The target is a STAS/SEC14 domain-containing protein from Sphingomonas.

Target sequence: MYSITTEPARKLVRLKLMGMLSREQVAALYHEEHLAIRAMHCRPGDHLCIVDLTECPLQLQDVANAFQLGIKSDAKAKRLAMFTGQALGRMQARRIARERDEVMIFERREEAEAWLFADEARSAA

Starting antibody Fv, numbered sequentially along each chain: VH: EVQLVESGGGVVQPGRSLRLSCAASGFTISDSDMHWVRQAPGRGLEWVAVISVIFDVQHYVDSVKGRFTISRDNSKNTLYLQMNSLRAEDTAVYFCASINLLDPENFDYWGQGTLVTVSS VL: DIQMTQSPSSLSASVGDRVTITCRASQSGISIVNWYQQKPGKAPNLLIFAFSDLQSGVPSRFSGSGSGTEFTLTISSLQPEDFAAYYCLQLTASQNTFGQGTRLEIK

This is the structural model for those sequences.
Amino acid sequence: MYSITTEPARKLVRLKLMGMLSREQVAALYHEEHLAIRAMHCRPGDHLCIVDLTECPLQLQDVANAFQLGIKSDAKAKRLAMFTGQALGRMQARRIARERDEVMIFERREEAEAWLFADEARSAA
Amino acid sequence: EVQLVESGGGVVQPGRSLRLSCAASGFTISDSDMHWVRQAPGRGLEWVAVISVIFDVQHYVDSVKGRFTISRDNSKNTLYLQMNSLRAEDTAVYFCASINLLDPENFDYWGQGTLVTVSS
Amino acid sequence: DIQMTQSPSSLSASVGDRVTITCRASQSGISIVNWYQQKPGKAPNLLIFAFSDLQSGVPSRFSGSGSGTEFTLTISSLQPEDFAAYYCLQLTASQNTFGQGTRLEIK
């Protein structure tokens, strides 16, 4: 299962992954992400993305491969942060995203958010 | 130059089958969401089916589910619509279209259409 | 299923008039709305993508707006070549739905 929400004023996509996913759910997730990016009028490199993996167990290899294929078709984010407290989850995420240099993987939400929203913190100061 | 050319339309009796083809040139159909859209004579546009660039996932309008199958042959750069158990209400001009959400330039491409007439 | 209710279904107008066409979606969600023009015997042409973005080569008299469930196409000063049929299209992850269309005719 997954959830996707947007904050257009921040050009932000929020994803949460929960439990074991199917290939069909991965496809729907990427399609919704592309729609969200287009609906925010983002060009490549404009949007931010945060992925909550805290309730996401290791996925089976065919689902991990599906994510890897979907990333090749995805519009590049300005920054994309993922977080989970599970070391094996972070390893799987790094393998999936290894060809995307705008992606960072964190242990905690606070670290992910600090990195992702660094420009807003600088502007507010 | 991008072209989409539909073929395979014709006159057919109810309950029969047709296969439509859409030959693409000037772009690679595996890089795009590919659609079939139909228009009955004197009527509006109706979306029929899509095959997504993401894992070739297929979706259909309810009225054709179980009867129509969208597919593509990437080696021939060709989109297909297999239409089984045809009904009179399937009579329309069928357009092939590329509506690609991933294209940063937002180009749509459409064919000229092929006519399918289902009548006794 | 998502329904797109387009209004008006037909409209008579004169060159120079301002014309507004509306589409209402039966549901909200993550989607985009495109606008198309179709002339008799021709394939549709994209005018507006993603609610308000003008397609390259389309005159600036065309504009789109809207959010949530209500969307509009506006022609600010009608030209002779604008007499055509117009359609909205809502794109979602699983369903794509055209409005019923609007025929724009010369008065």

All structures and effects on binding described here are computed predictions, not measurements.

Problem: With the starting design as the template, which way do heavy-chain L101V and L102T shift predicted affinity?

Solution: Downward; affinity likely drops sharply. In the template's CDR-H3 loop, Leu101 rests against target Leu35 and has a backbone hydrogen bond with target Arg38, while Leu102 meets target His34. The variant cannot be placed reliably, so its contacts are unknown. The shorter, beta-branched side chains may reach this target helix poorly.

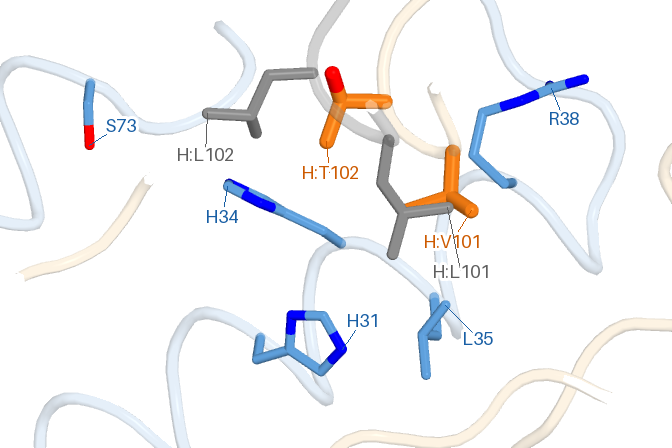
Heavy-chain L101V and L102T, with old side chains in gray, new ones in orange, and target residues including His34, Leu35 and Arg38 in blue. Only one of the repeated predictions is pictured each time, with dashes for its possible hydrogen bonds; the text counts only contacts that most of the models share.

Problem: Is modelled binding worse or better with heavy-chain S52L?

Solution: Better, by prediction, and this variant becomes the template. Ser52, in CDR-H2, has no consistent partner, whereas leucine lies against target His31. The longer side chain probably spans a gap to the histidine ring that serine leaves open.

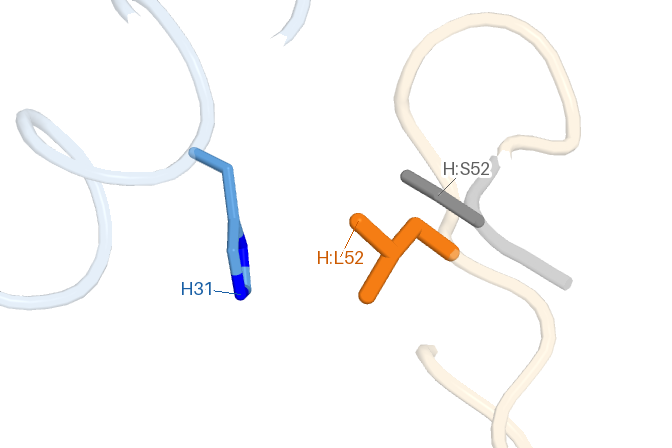
Heavy-chain S52L beside target His31.

Problem: How does predicted affinity change with heavy-chain I54L and L102Y?

Solution: Predicted affinity falls steeply, and the template stays. In CDR-H2, Leu54 keeps isoleucine's contacts with target Ala27 and Tyr30 and adds Val26, Leu69 and Gly70, but heavy-chain Phe55 loses target Ala27 and Gly70. In CDR-H3, Tyr102 retains target His34 but gives up Ala75, and heavy-chain Leu101 parts from target His34. The new residues may compete with their neighbours for the same surface, though neither swap can be blamed alone.

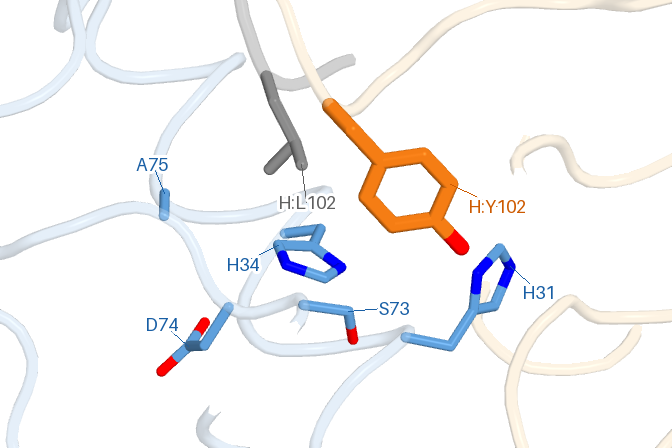
Heavy-chain L102Y with target residues including His34, Ser73 and Ala75.

Problem: Are heavy-chain E105D and light-chain D53I expected to favour binding or disfavour it?

Solution: They are predicted to favour it, and both enter the template. Asp105 in CDR-H3 preserves glutamate's salt bridge to target Arg43. Ile53 in CDR-L2 still leans on target His41, without aspartate's hydrogen bond. Two backbone hydrogen bonds appear, linking heavy-chain Pro104 to target Arg43 and light-chain Ala50 to target His41. The binder may sit more snugly against this target loop, but the credit belongs to the pair.

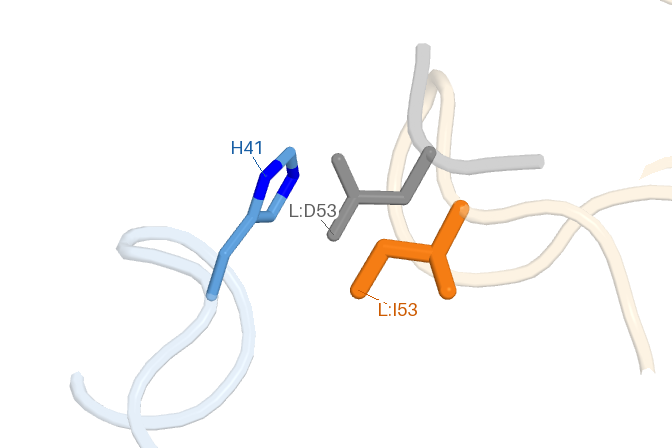
Light-chain D53I beside target His41.

Problem: In which direction do heavy-chain I54D and F55D move predicted affinity?

Solution: Downward; a large drop is likely, so neither swap is kept. In the template's CDR-H2, Ile54 contacts target Ala27 and Tyr30, and Phe55 covers target Arg23, Val26, Ala27, Ala66, Leu69 and Gly70. The variant docks differently, with heavy-chain Asp54 forming a salt bridge to target Arg95 and heavy-chain Asp55 lacking a lasting partner. Burying two carboxylates on the original, mostly nonpolar patch is probably too costly.

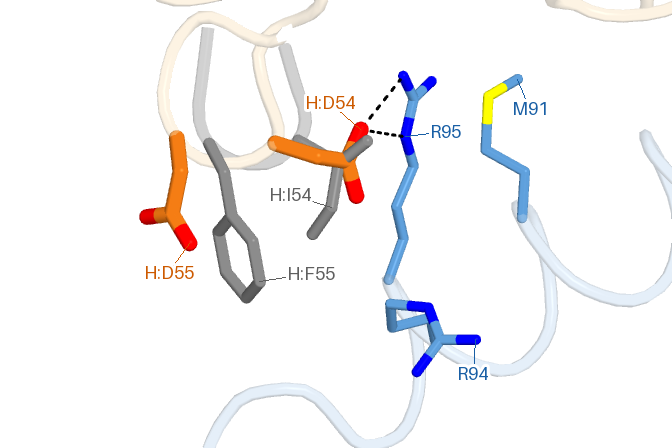
Heavy-chain I54D and F55D near target Met91, Arg94 and Arg95, with the template overlaid on the variant's pose.

Problem: Do heavy-chain L101K and light-chain F51Y make modelled binding worse or better?

Solution: Far worse, by prediction, and the template stands. Heavy-chain Leu101 nestles among target His34, Leu35 and Arg38, while Phe51 in CDR-L2 touches target Ala39. No dependable arrangement emerges for the variant. Lysine would bring a positive charge close to target Arg38, a plausible cause, although the tyrosine's added hydroxyl cannot be ruled out.

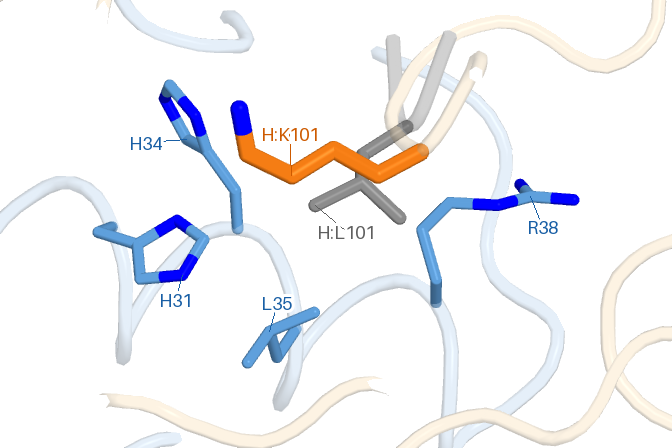
Heavy-chain L101K with target His31, His34, Leu35 and Arg38.

Problem: What happens to predicted affinity with heavy-chain L102S?

Solution: Predicted affinity falls, so leucine stays. Leucine reaches target His34 and Ala75, while serine only grazes target Pro44. Heavy-chain Pro104 gains packing against target Arg43 but loses its backbone hydrogen bond there. Target Arg38 also loses its packing with heavy-chain Leu101 and its backbone hydrogen bond with heavy-chain Asp103. This single swap suggests that leucine's nonpolar bulk helps seat the whole CDR-H3 loop.

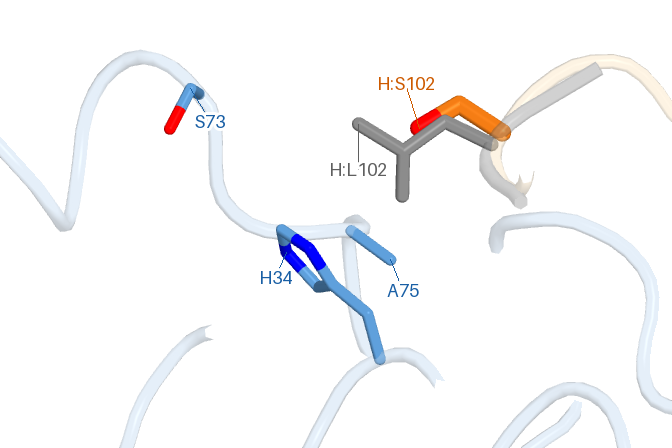
Heavy-chain L102S with target His34, Ser73 and Ala75.

Problem: Does light-chain T92G favour or disfavour modelled binding?

Solution: It favours modelled binding and joins the template. Thr92 in CDR-L3 only brushes target His31 and Leu35, whereas glycine makes a backbone hydrogen bond to that histidine. Light-chain Ile30 now settles onto target Ile4, Leu35 and Ala36, as light-chain Ser31, Ile32 and Leu91 ease away from target Leu35. Removing the side chain may give the backbone the room or flexibility to approach the helix.

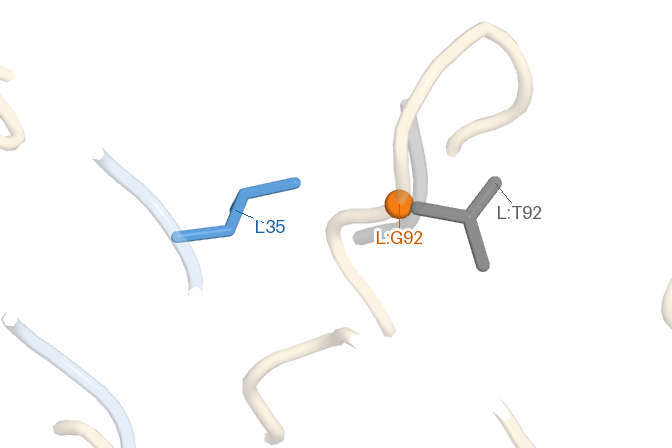
Light-chain T92G near target Leu35.

Problem: Which way does heavy-chain L52Q shift predicted affinity?

Solution: Neither way; affinity is likely about the same, and the template keeps leucine. Glutamine maintains the packing against target His31 and adds a hydrogen bond to it. Heavy-chain Ile54 gains target His34, while heavy-chain Leu101 and Pro104 lose packing with target Arg38 and Pro44, respectively. These changes may cancel, or the new bond may merely repay the cost of taking water off the amide.

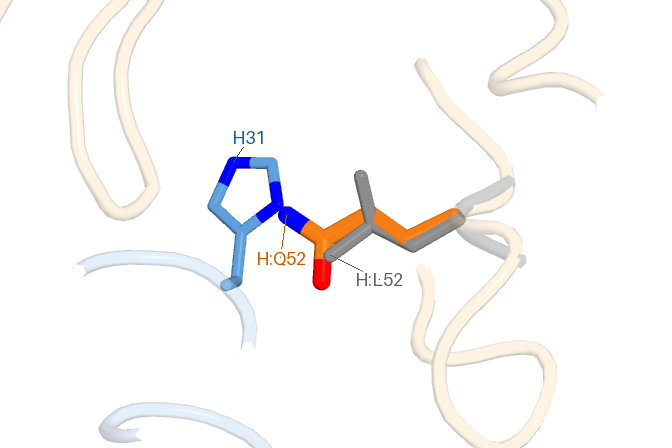
Heavy-chain L52Q beside target His31.

Problem: Is computed binding worse or better with light-chain L91F and G92K?

Solution: Much worse, as computed, and both swaps are discarded. In CDR-L3, residue 91 skims target Leu35 as either leucine or phenylalanine, but Lys92 loses glycine's backbone hydrogen bond to target His31 and finds no stable replacement. Light-chain Ile30 leaves target Ile4 and Leu35, light-chain Ser31 and Ile32 return to that leucine, and heavy-chain Leu101 loses packing with target Arg38. This partly reverses the arrangement seen with glycine, which points to the lysine without excluding the phenylalanine.

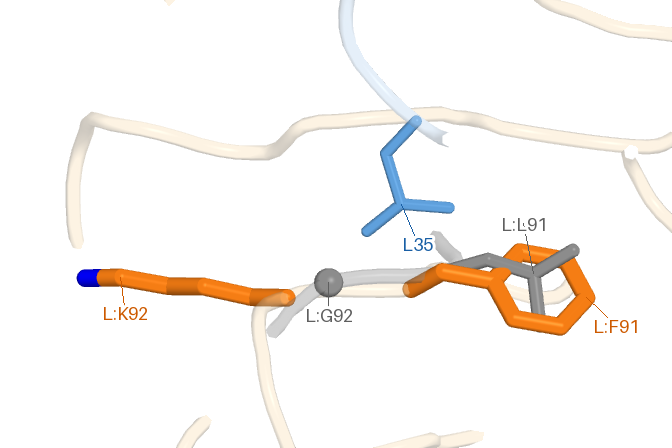
Light-chain L91F and G92K near target Leu35.

Problem: How does predicted affinity respond to light-chain I53T?

Solution: Predicted affinity holds roughly steady, and isoleucine is retained. Threonine makes only glancing contact with target His41, where isoleucine packs. The backbone hydrogen bond from light-chain Ala50 to that histidine disappears, as does the contact between heavy-chain Pro104 and target Pro44. These interactions therefore seem dispensable in this template.

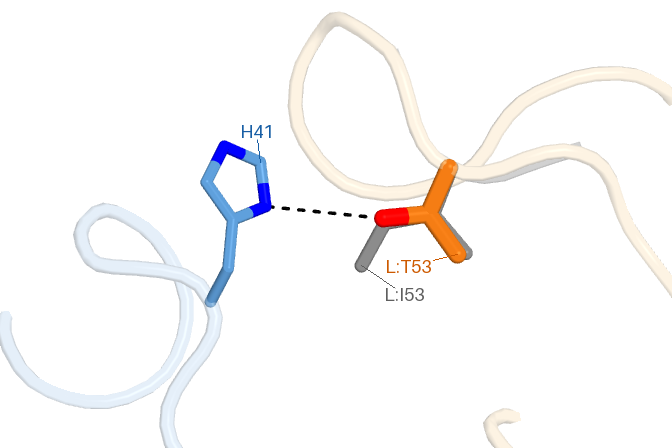
Light-chain I53T beside target His41.

Problem: Do heavy-chain L101Y and light-chain I30P favour or disfavour predicted binding?

Solution: They strongly disfavour predicted binding, and the template is unchanged. Heavy-chain Tyr101 keeps the backbone hydrogen bond to target Arg38 but lies against target His31 instead of His34, Leu35 and Arg38. In CDR-L1, Pro30 meets target Glu32 instead of Ile4, Leu35 and Ala36. Heavy-chain Leu102 also loses target Ala75, and heavy-chain Asn106 its hydrogen bond to target Arg38. Both swaps remove nonpolar contact with target Leu35, which may explain their joint cost.

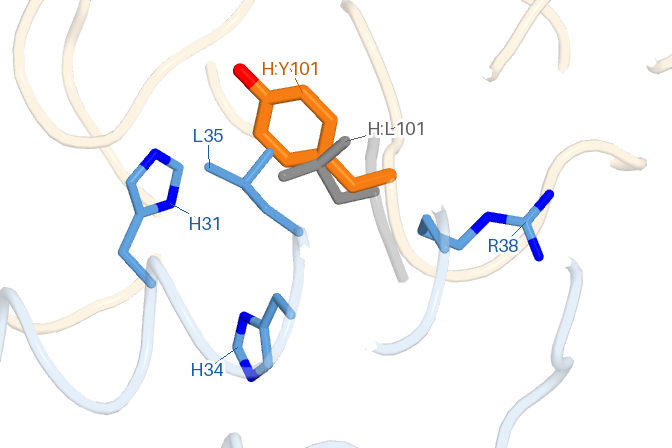
Heavy-chain L101Y with target His31, His34, Leu35 and Arg38.

Problem: In which direction does light-chain F51L move predicted affinity?

Solution: Neither direction; affinity likely changes little, and phenylalanine stays. Its ring rests on target Ala39, while leucine has no persistent contact. That small patch of CDR-L2 packing apparently contributes little.

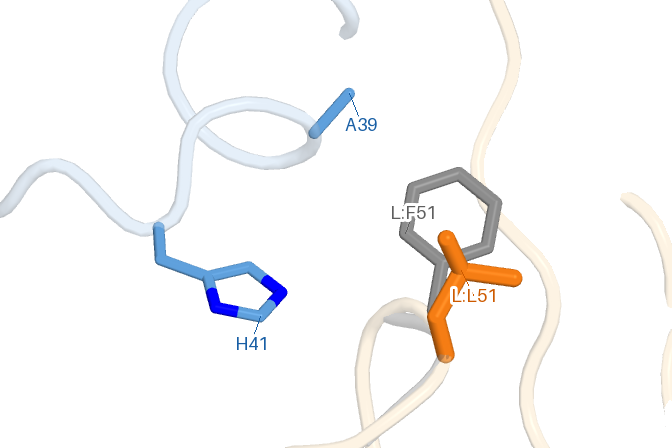
Light-chain F51L with target Ala39 and His41.

Problem: Does heavy-chain L52F leave modelled binding worse or better?

Solution: Worse, by prediction, so the template keeps leucine. Both side chains lie against target His31, and the contacts do not explain the difference. A rigid ring may fit this space less comfortably than leucine or glutamine.

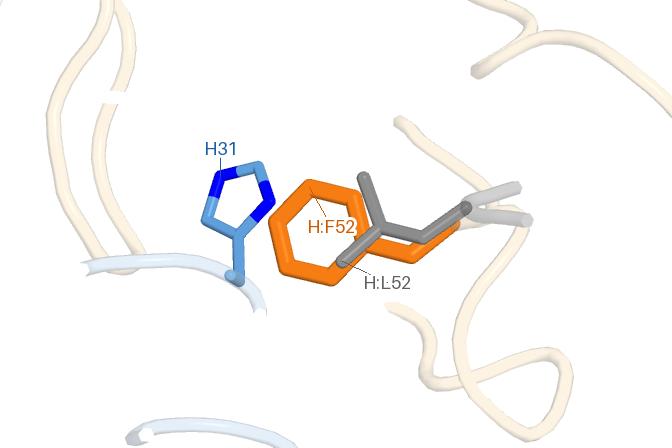
Heavy-chain L52F beside target His31.

Problem: What does light-chain S31V do to predicted affinity?

Solution: Predicted affinity stays about level, and the swap is not adopted. Serine and valine both make only marginal contact with target Ala39. This CDR-L1 side chain probably lies too far out for added hydrophobicity to matter.

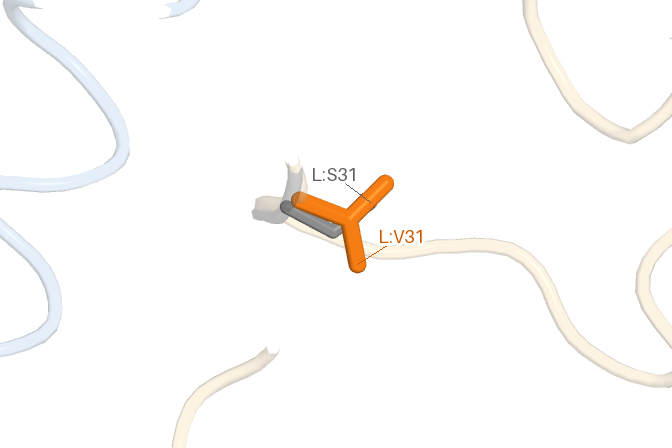
Light-chain S31V, with no target residue near enough to be drawn.

Problem: Is light-chain I53V expected to favour binding or disfavour it?

Solution: Neither, it seems; predicted binding is similar, and the template stays. Valine packs against target His41 just as isoleucine does, despite having one carbon fewer. Together with the threonine variant, this suggests a position tolerant of different beta-branched residues.

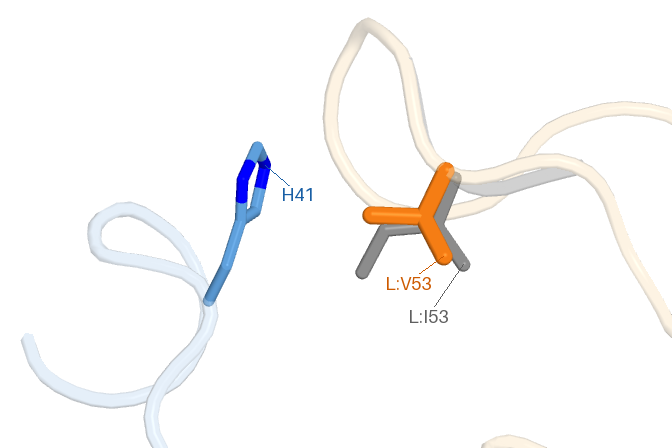
Light-chain I53V beside target His41.

Problem: Which way do heavy-chain F55Q and light-chain A50D shift predicted affinity?

Solution: Downward; affinity likely drops a long way, and neither swap is kept. In the template, heavy-chain Phe55 bridges the target's helical surfaces around Val26 and Leu69, and Ala50 in CDR-L2 has a backbone hydrogen bond to target His41. The variant has no trustworthy docked structure. Losing the aromatic ring, adding a charge at the interface, or both could be responsible.

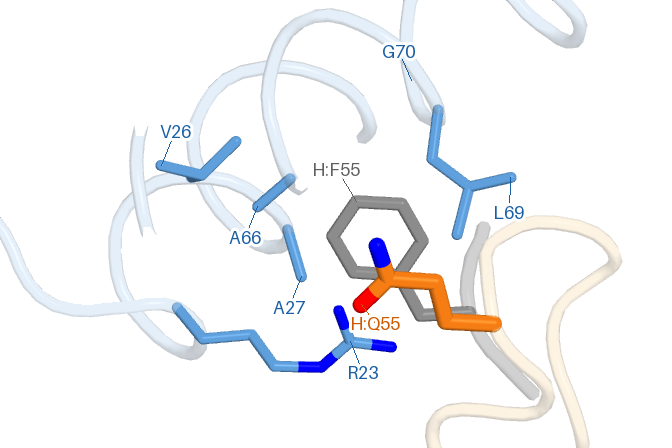
Heavy-chain F55Q, overlaid on the template's pose, with target Arg23, Val26, Ala27, Ala66, Leu69 and Gly70.

The best design overall carries heavy-chain S52L and E105D with light-chain D53I and T92G. It is predicted to bind far better than the starting design, and its interface is modelled with confidence.

Final sequence: VH: EVQLVESGGGVVQPGRSLRLSCAASGFTISDSDMHWVRQAPGRGLEWVAVILVIFDVQHYVDSVKGRFTISRDNSKNTLYLQMNSLRAEDTAVYFCASINLLDPDNFDYWGQGTLVTVSS VL: DIQMTQSPSSLSASVGDRVTITCRASQSGISIVNWYQQKPGKAPNLLIFAFSILQSGVPSRFSGSGSGTEFTLTISSLQPEDFAAYYCLQLGASQNTFGQGTRLEIK

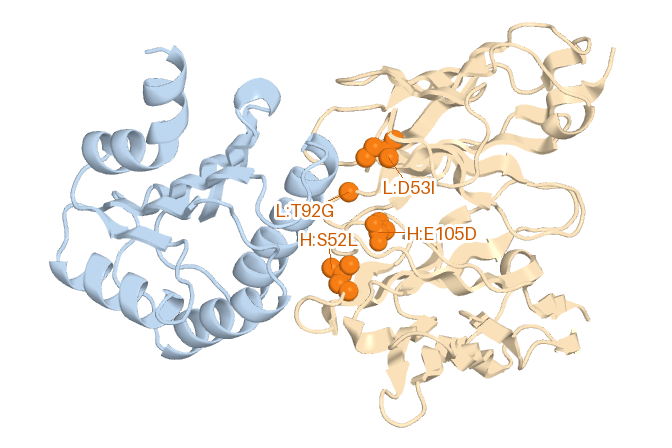
The whole final complex, with the target in pale blue, the binder in pale orange and side chains that differ from the start as orange spheres.

The predictions favour a binder that covers the target's helices with well-fitted nonpolar side chains. Heavy-chain Ile54 and Phe55 occupy the patch around target Ala27, Tyr30 and Leu69, while heavy-chain Leu101 and Leu102 and light-chain Ile30 and Ile32 line the stretch from target His34 to Ala39. Of these, only heavy-chain Leu102 is tested alone; the case for the others rests on paired swaps or contacts. Beside target His31, the predictions prefer a medium-sized, flexible leucine or glutamine at heavy-chain 52 and glycine at light-chain 92.

Polar contacts complete the modelled interface, with an acidic residue at heavy-chain 105 facing target Arg43 and hydrogen bonds from CDR-H3 to target Arg38. Light-chain 31, 51 and 53 tolerate the modest single swaps tried. The predictions argue against serine or phenylalanine at heavy-chain 52 and serine at heavy-chain 102. With the less certain evidence of paired swaps, they also argue against charged or polar residues at heavy-chain 54 and 55, replacing heavy-chain Leu101, and a long, charged side chain at light-chain 92.